The target was anaphase-promoting complex subunit 10 from Demospongiae.

Target sequence: MQQAEDSGAAPPLEIGSQAVWSLSSSKPGFGIAQLRDDSINTYWQSDGLQPHYVNIQFLMKTETISLYLDYKQDESYTPSKVAVRAGSTFNDLTQIAVVEFTEPEGWIDINVLDKHERPVKAFHFQVVILTNHQNGRDAHIRQVKVFEPKSPDKHEHPATLLPFTSTDYAQILR

Starting nanobody sequence: QVQLVESGGGLVQAGGSLRLSCAASGSGVDLHAMGWYRQAPGKQRELVAAIGSAGNPIYADSVKGRFTLSRDNAKNTVYLQMNSLKPEDTAVYYCNVMDGGDYWGQGTQVTVSS

Predicted structure:
């Protein structure tokens, strides 16, 4: 049972459907539905004051937030620098990652790890667009996805395997 | 810019029920997300339940199966039905709305006596 397939590790699960999403602003018809519709041909477009951001209210550990960006199509709407913030509420967020892009085309993965390289659990994640290409004022992001840790938390801390959990014969692959 | 009016808190015995409501008003209110947080003395404010303009609510593990969040978009109001209440549910419950910004109610006390 180990690894007749693909080295025995399952791909990480996209868990954004288990979150509540909100935006700083959106042009009608270019909002959360487009951001989450599994199409790279639709996009969220902001229409309010900067900074532009995506809020993700959530209760699970997250290792990766992925953005689909397309500079060729979006030009000045394309983010050039984003931050990921995490915390309990909008008012206590701390910055956990900052990433810059030059003319991106495709999926970009942002690791949301603490200083010990462990996945972050927070009630609130926020993707903040700090700057756009060409000093653009409004932003496009074509998709956002949120992924659970590749190695789910259960095998990182096996102390819960002590008493009656030791009757489980299945081992979680690390 | 957004005003939130909470109601429905109070004192109840363990095993009992309460229903909280939160009505949002204000110009330009197009609510993306509404929900409830709670804060017990000496603890961090924690998410209890939230719901977007569409889709299913999400719930903290400690309340799943006991609490139900529903939303009336025509009235911009969310309701939290709290059943099988426990002393551990004692807290101030805050309505939260995300709509271009972050808005909070004043909070309503829920006290569950043993």
């Amino acid at each position: 049972m180990q690894q007749a397939e693909d080295s025995g590790a399952a791909p990480p699960l996209e868990i954004g459907s288990q979150a509540v999403w909100s935006l700083s602003s959106s042009k009608p018809g270019f909002g959360i539905a487009q951001l989450r519709d599994d199409s790279i041909n639709t996009y969220w477009q902001s229409d309010g004051l900067q900074p532009h951001y995506v809020n993700i209210q959530f209760l699970m550990k997250t290792e990766t937030i992925s953005l689909y960006l397309d500079y060729k199509q979006d030009e000045s709407y394309t983010p050039s620098k984003v931050a990921v913030r995490a915390g309990s509420t909008f008012n206590d967020l701390t910055q956990i990652a900052v990433v810059e892009f030059t003319e991106p085309e495709g999926w970009i993965d942002i690791n949301v790890l603490d200083k010990h390289e462990r996945p972050v659990k927070a009630f609130h994640f926020q993707v903040v667009i700090l700057t756009n290409h060409q000093n653009g004022r409004d932003a496009h992001i074509r998709q956002v996805k949120v992924f659970e840790p590749k190695s789910p938390d259960k095998h990182e801390h096996p102390a819960t395997l002590l008493p009656f959990t030791s009757t489980d014969y299945a081992q979680i692959l690390r | 810019q957004v005003q939130l009016v909470e109601s429905g808190g109070g004192l109840v015995q363990a095993g009992g029920s309460l229903r909280l409501s939160c009505a949002a008003s204000g110009s330009g209110v197009d609510l993306h997300a509404m929900g409830w947080y709670r804060q017990a003395p000496g603890k961090q404010r924690e998410l209890v339940a939230a719901i977007g303009s569409a889709g299913n609510p999400i719930y903290a593990d400690s309340v799943k199966g006991r609490f139900t969040l529903s939303r009336d978009n025509a009235k911009n109001t969310v309701y939290l039905q709290m059943n099988s209440l426990k002393p551990e549910d004692t807290a101030v419950y805050y309505c939260n709305v995300m709509d271009g910004g972050d808005y909070w109610g004043q909070g309503t006390q829920v006290t569950v006596s043993s």

All structures here were computed, so every effect on binding is a prediction rather than a measurement.

Against the starting design, D99S/G100R was predicted to win on binding. In the binder's CDR3, Asp99 had made no lasting contact and Gly100 had only grazed the target (numbering is sequential along each chain). Ser99 formed a backbone hydrogen bond to target Asn55. Arg100 lay against target Ser24, Leu49, Pro51 and Tyr53, hydrogen-bonded to the backbone of Leu49 through Pro51, and bonded through its own backbone to Tyr53. Arginine's reach and hydrogen-bond donors suit such a loop, although neither substitution was tested alone. This variant became the parent, the design on which further substitutions were made.

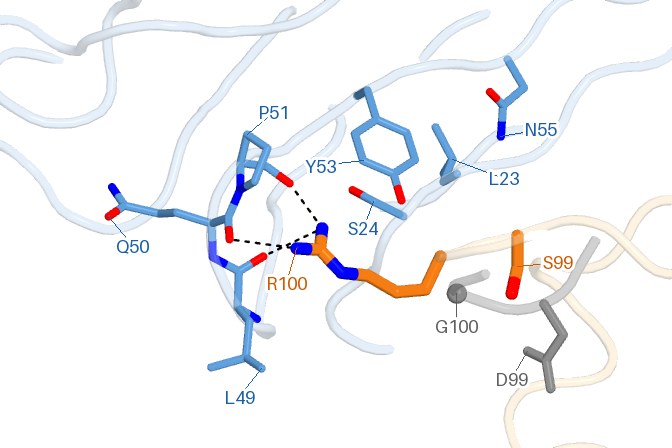
D99S/G100R is shown near target Leu49, Pro51, Tyr53 and Asn55, with old side chains gray, new ones orange and target residues blue. Dashes in these pictures mark polar contacts in a single prediction; the text goes by what most predictions agree on, which may be fewer bonds.

In this binder, D102W reduced predicted binding. Asp102 had rested on target Phe90 and hydrogen-bonded to its backbone. Trp102 touched target Phe90 and Asn55 but gave up that bond, and contacts with target Phe123 and Ala19 were lost elsewhere. The added packing apparently did not repay these losses, and the parent was kept.

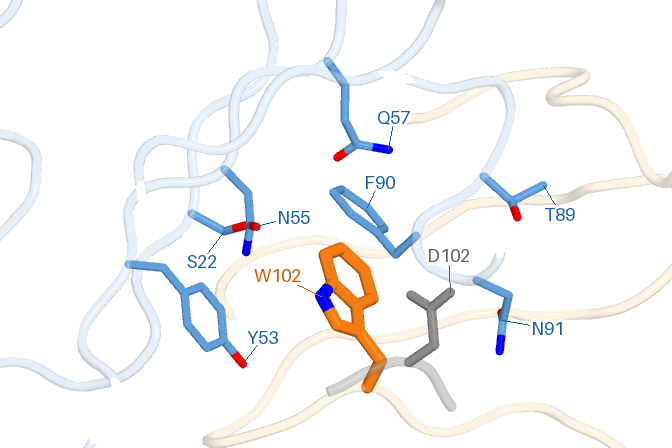
D102W is shown with target Asn55, Gln57 and Phe90.

Between D30L/G101S and the parent, the computed advantage went heavily to the parent. Binder Asp30 in CDR1 had brushed target Ile32, and Gly101 had brushed target Tyr53 and Phe90. The variant could not be placed reliably on the target. CDR3 may need glycine's flexibility, but these faint contacts did not explain the loss.

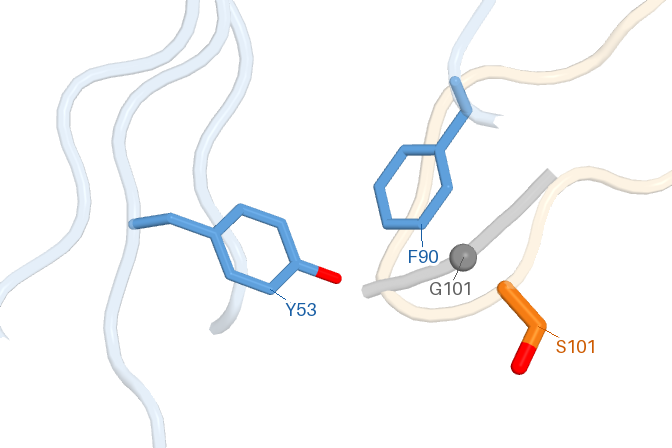
G101S is shown beside target Tyr53 and Phe90.

For the A33Y/S99I variant, predicted binding deteriorated sharply, and no dependable complex emerged. Binder Ala33 had sat just within reach of target Val20, Ser22 and Gln57, while Ser99 had held the backbone bond to target Asn55. Larger side chains so near the target's strands may have held the two surfaces apart.

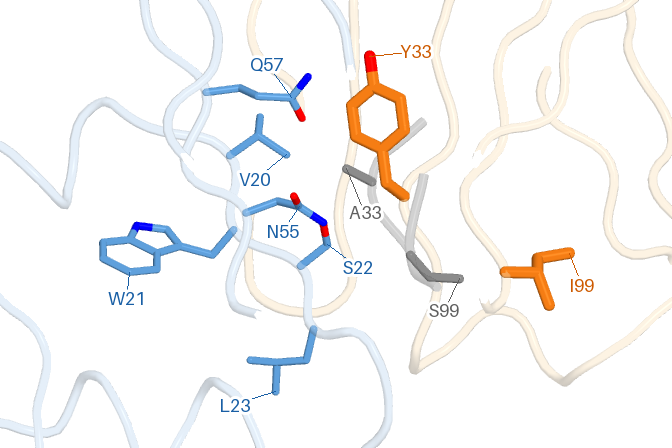
A33Y/S99I is shown with target Val20, Ser22, Asn55 and Gln57.

With I58R/R100N, the complex was expected to be far less stable, and its geometry became uncertain. Binder Ile58 in CDR2 had covered target Ala19, Val20 and Gln57, a partly nonpolar patch that seems a poor home for a charge. Asparagine at position 100 was probably also too short to replace arginine along the target's Leu49 to Pro51 loop.

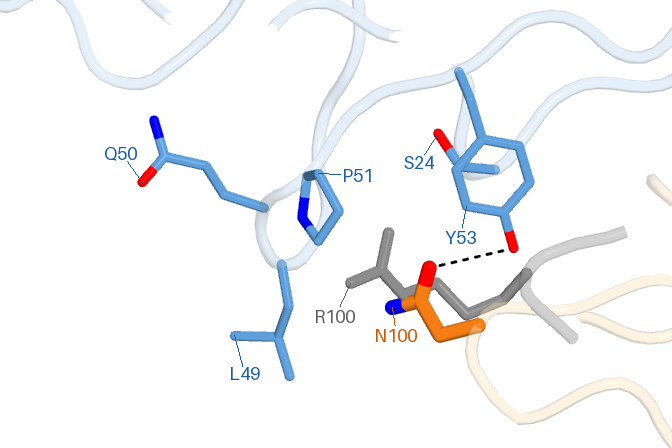
R100N is shown with target Ser24, Leu49, Gln50, Pro51 and Tyr53.

Given A50M/G52M, the binder was predicted to bind much worse. These small CDR2 residues had both faced target Val20, Ala50 in direct contact and Gly52 more loosely. The variant found no convincing placement, perhaps because two long methionines overfilled the space.

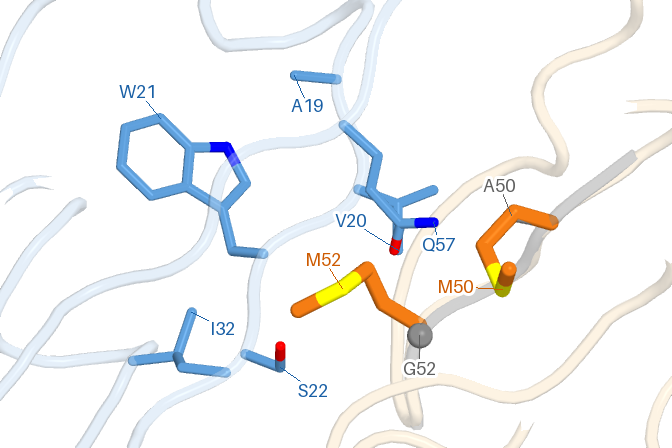
A50M/G52M is laid onto the parent's pose near target Val20, Trp21 and Gln57.

Against the parent, A33L/M98Q lost badly on predicted binding and gave no trustworthy arrangement. Binder Met98 in CDR3 had nestled among target Asn55, Gln57, Phe90 and His124. Glutamine has a similar length, but its polar amide may suit those rings less than methionine's sulfur does. Crowding by binder Leu33 could equally have been responsible.

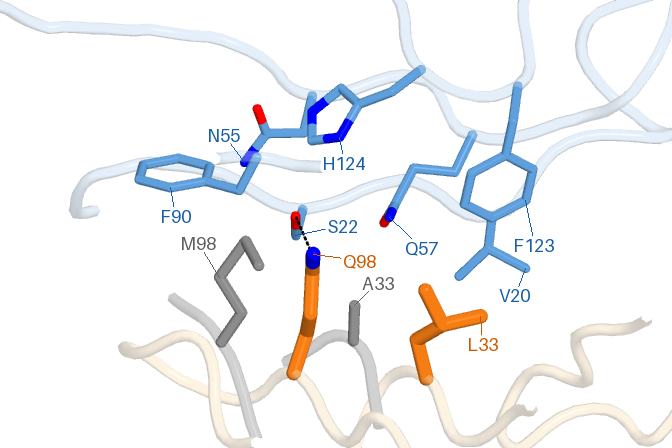
A33L/M98Q is shown with target Val20, Asn55, Gln57, Phe90 and His124.

In this binder, N56L/S99Y weakened modelled binding. Position 56 in CDR2 only skimmed target Val20 with either side chain. The clearer change was at binder position 99, where tyrosine lost the backbone bond to target Asn55 and only glanced off target Ser24 and Tyr53. A bulky side chain can break a backbone bond by displacing its loop, which may have happened here.

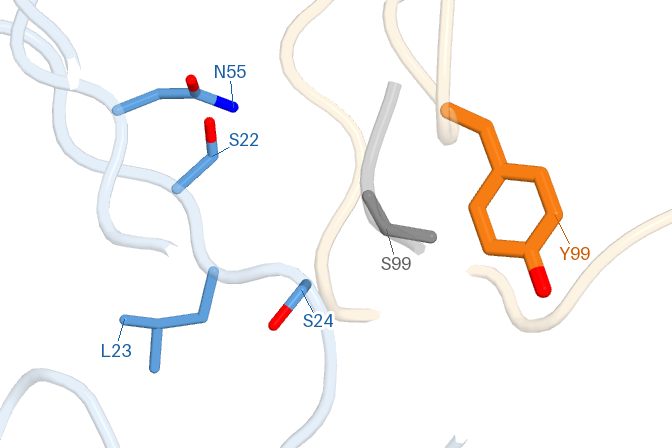
S99Y is shown with target Ser22, Leu23, Ser24 and Asn55.

Comparing D30Y/A33V with the parent, the prediction strongly favored the parent. Binder Tyr30 found no stable partner, while Val33 gained packing against target Val20. Other hydrogen bonds appeared around target Ser88 to Asn91, but binder Ile58 left target Gln57 and binder Met98 left target His124. Even modest growth at position 33 may have shifted the binder.

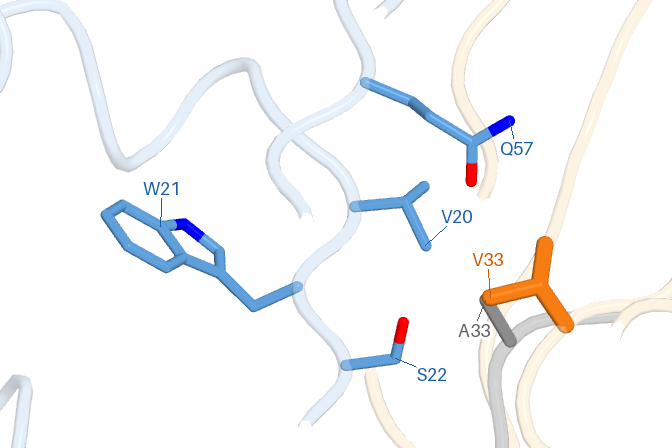
A33V is shown with target Val20, Trp21, Ser22 and Gln57.

For the L31Y variant, predicted binding improved. Binder Leu31 in CDR1 had shared a backbone-to-backbone hydrogen bond with target Leu23 and leaned on target Ser25 and Ser26. Tyr31 kept all of this and also packed against Leu23. Its broad ring plausibly covered this stretch better, outweighing contacts lost elsewhere with target Phe123 and Ala19. The variant became the new parent.

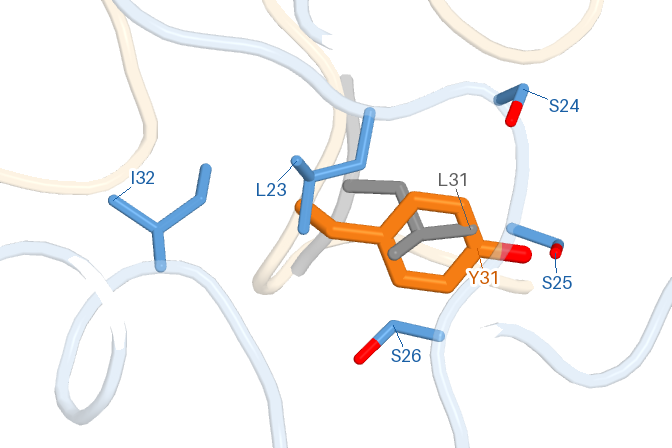
L31Y is shown with target Leu23, Ser25, Ser26 and Ile32.

Once the binder acquired S99R, the complex was computed to be much less stable. Arg99 lost the bond to target Asn55 without finding a steady replacement, and binder Tyr31 came away from target Leu23 and Ser25. This single substitution supported what the isoleucine and tyrosine variants had suggested, that position 99 has little tolerance for bulk.

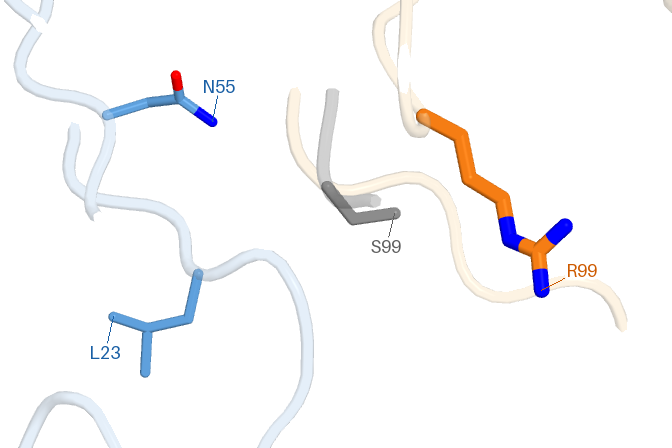
S99R is shown beside target Leu23 and Asn55.

Given Y31F/D102S, the binder was expected to bind far worse. Phe31 made no persistent contact, and neighboring binder His32 engaged target Ser22 and Leu23 instead, suggesting that CDR1 had slipped. Binder Ser102 still touched target Phe90 but no longer bonded to its backbone. Either that bond or the tyrosine hydroxyl could have mattered.

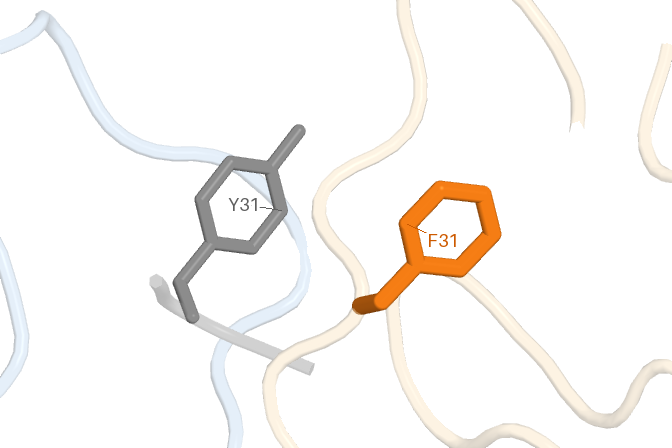
Y31F is shown with the parent laid onto the variant's pose and no target residue close enough to draw.

Against the parent, Y31E/G52N lost by a wide predicted margin, with no well-defined complex. Glutamate put a flexible, charged chain where the binder's ring had covered target Leu23, Ser25 and Ser26. Asparagine added polar bulk near nonpolar target Val20. Either mismatch might account for the result.

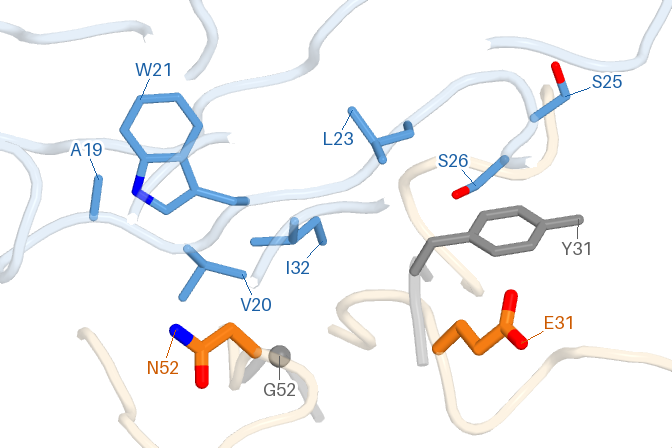
Y31E/G52N is laid onto the parent's pose near target Val20, Leu23, Ser25 and Ser26.

In this binder, M98L greatly reduced predicted binding. Leu98 still met target Asn55, Gln57 and Phe90, but lacked methionine's contact with target His124 and its backbone bond to target Ser22. The backbone bonds from binder Tyr31 and Ser99 disappeared too. The substitution looks conservative, yet a shorter, branched side chain seemingly unseated both loops.

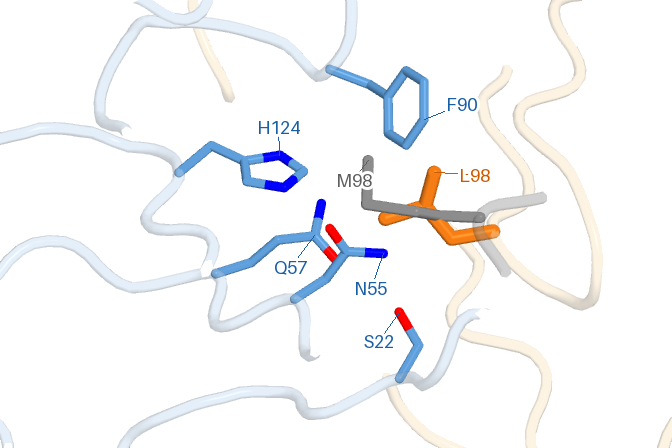
M98L is shown with target Ser22, Asn55, Gln57, Phe90 and His124.

Between G52E/R100F and the parent, the parent held a large modelled advantage, and the variant's position was unresolved. In this parent, Arg100 had touched target Ser24 and bonded through its backbone to target Tyr53. Phenylalanine could not offer the loop hydrogen bonds seen earlier with arginine, while Glu52 brought a charge toward target Val20. Their effects could not be separated.

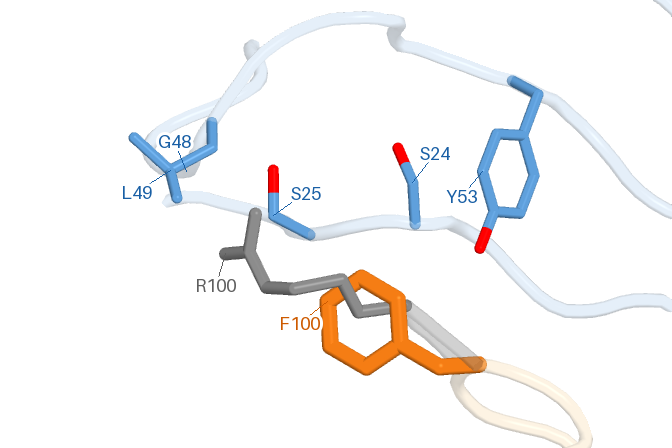
R100F is shown with target Ser24, Leu49 and Tyr53.

For the A50I/D102W variant, predicted binding improved. Binder Ala50 had by now only grazed target Val20 and Gln57, whereas Ile50 pressed against both and reached target Phe123. Binder Trp102 traded the backbone bond to target Phe90 for packing against Phe90 and His124, and binder Trp104 joined it on Phe90, although binder Ile58 left target Gln57. Since D102W alone had hurt an earlier parent, Ile50 may have supplied the gain, or the changed surroundings may have suited tryptophan better. Both substitutions were carried forward.

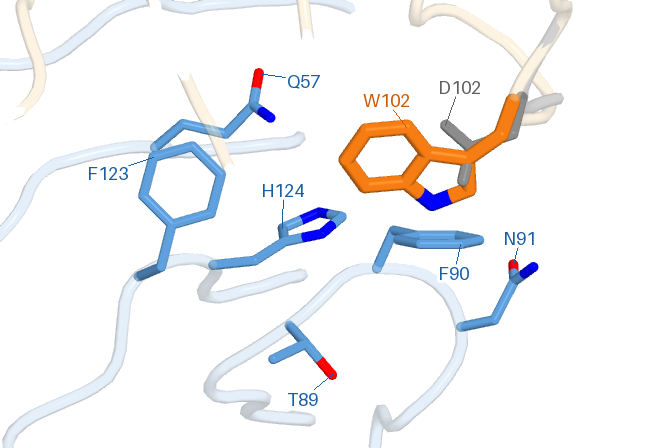
D102W is shown with target Phe90, Phe123 and His124.

With M98Y, the complex was predicted to be far less stable, and no reliable fit was found. Binder Met98 had bonded through its backbone to target Ser22 and lain against target Asn55 and His124. As with leucine, the likely problem was shape, since a rigid ring cannot follow the path of a slender, flexible chain.

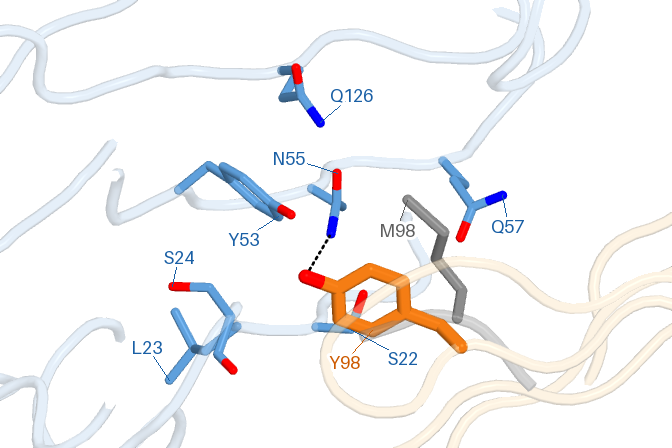
M98Y is shown with target Ser22, Tyr53, Asn55 and Gln57.

Given Y31W/G52F, the binder was computed to bind much worse and settled into no clear orientation. Tryptophan may have been too large for binder Tyr31's place along target Leu23, Ser25 and Ser26. Alternatively, phenylalanine may have crowded target Val20 and Trp21, which binder Gly52 had only just reached.

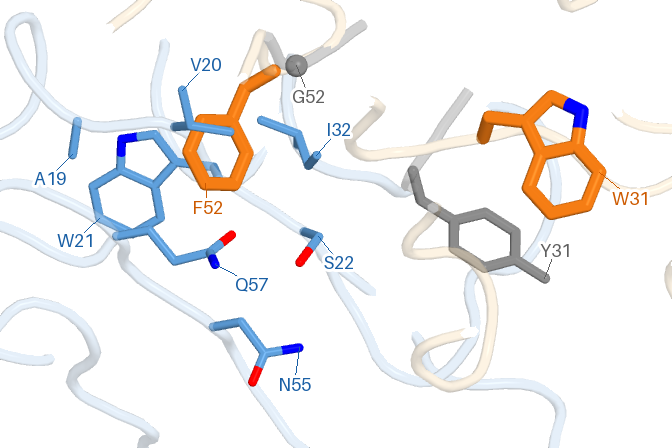
Y31W/G52F is laid onto the parent's pose near target Val20, Trp21, Ser22 and Ile32.

The best design overall carried L31Y/A50I/D99S/G100R/D102W. It was predicted to bind far better than the starting nanobody, with a confidently modelled interface.

Final sequence: QVQLVESGGGLVQAGGSLRLSCAASGSGVDYHAMGWYRQAPGKQRELVAIIGSAGNPIYADSVKGRFTLSRDNAKNTVYLQMNSLKPEDTAVYYCNVMSRGWYWGQGTQVTVSS

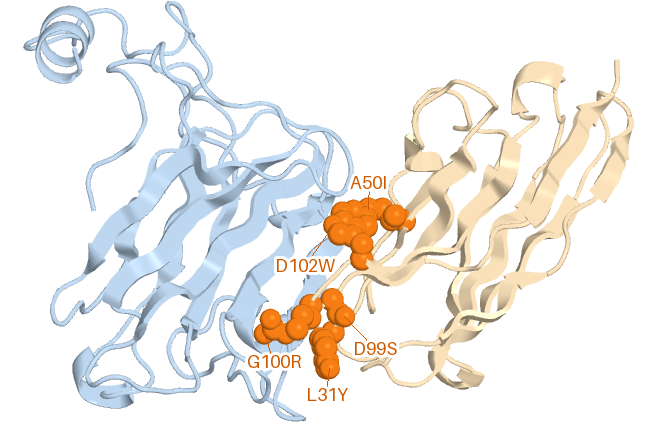
The whole final complex is shown with the target pale blue, the binder pale orange and the side chains that differ from the start as orange spheres.

Taken together, the predictions favored a binder whose backbone came close enough to hydrogen-bond with target Ser22, Leu23 and Asn55, through binder positions 98, 31 and 99 respectively. The preferred side chains were a flexible methionine at 98, a tyrosine at 31 and a small serine at 99, accompanied by a long arginine at 100 reaching the target's Leu49 to Pro51 loop. Nonpolar packing completed the interface. Binder Ile50 and Ile58 covered target Val20, binder Leu47 and Ile50 met target Phe123, and binder Trp102 and Trp104 lay on target Phe90, though Trp102 was favored only in the design that also held Ile50 and Tyr31.

The clearest things to avoid were bulk at binder position 99 and branched or aromatic replacements for Met98. The predictions also leaned toward keeping the binder's Ala33, Gly52 and Gly101 small and leaving its Asp30, Tyr31, Ile58 and Arg100 in place, although that evidence came only from paired substitutions.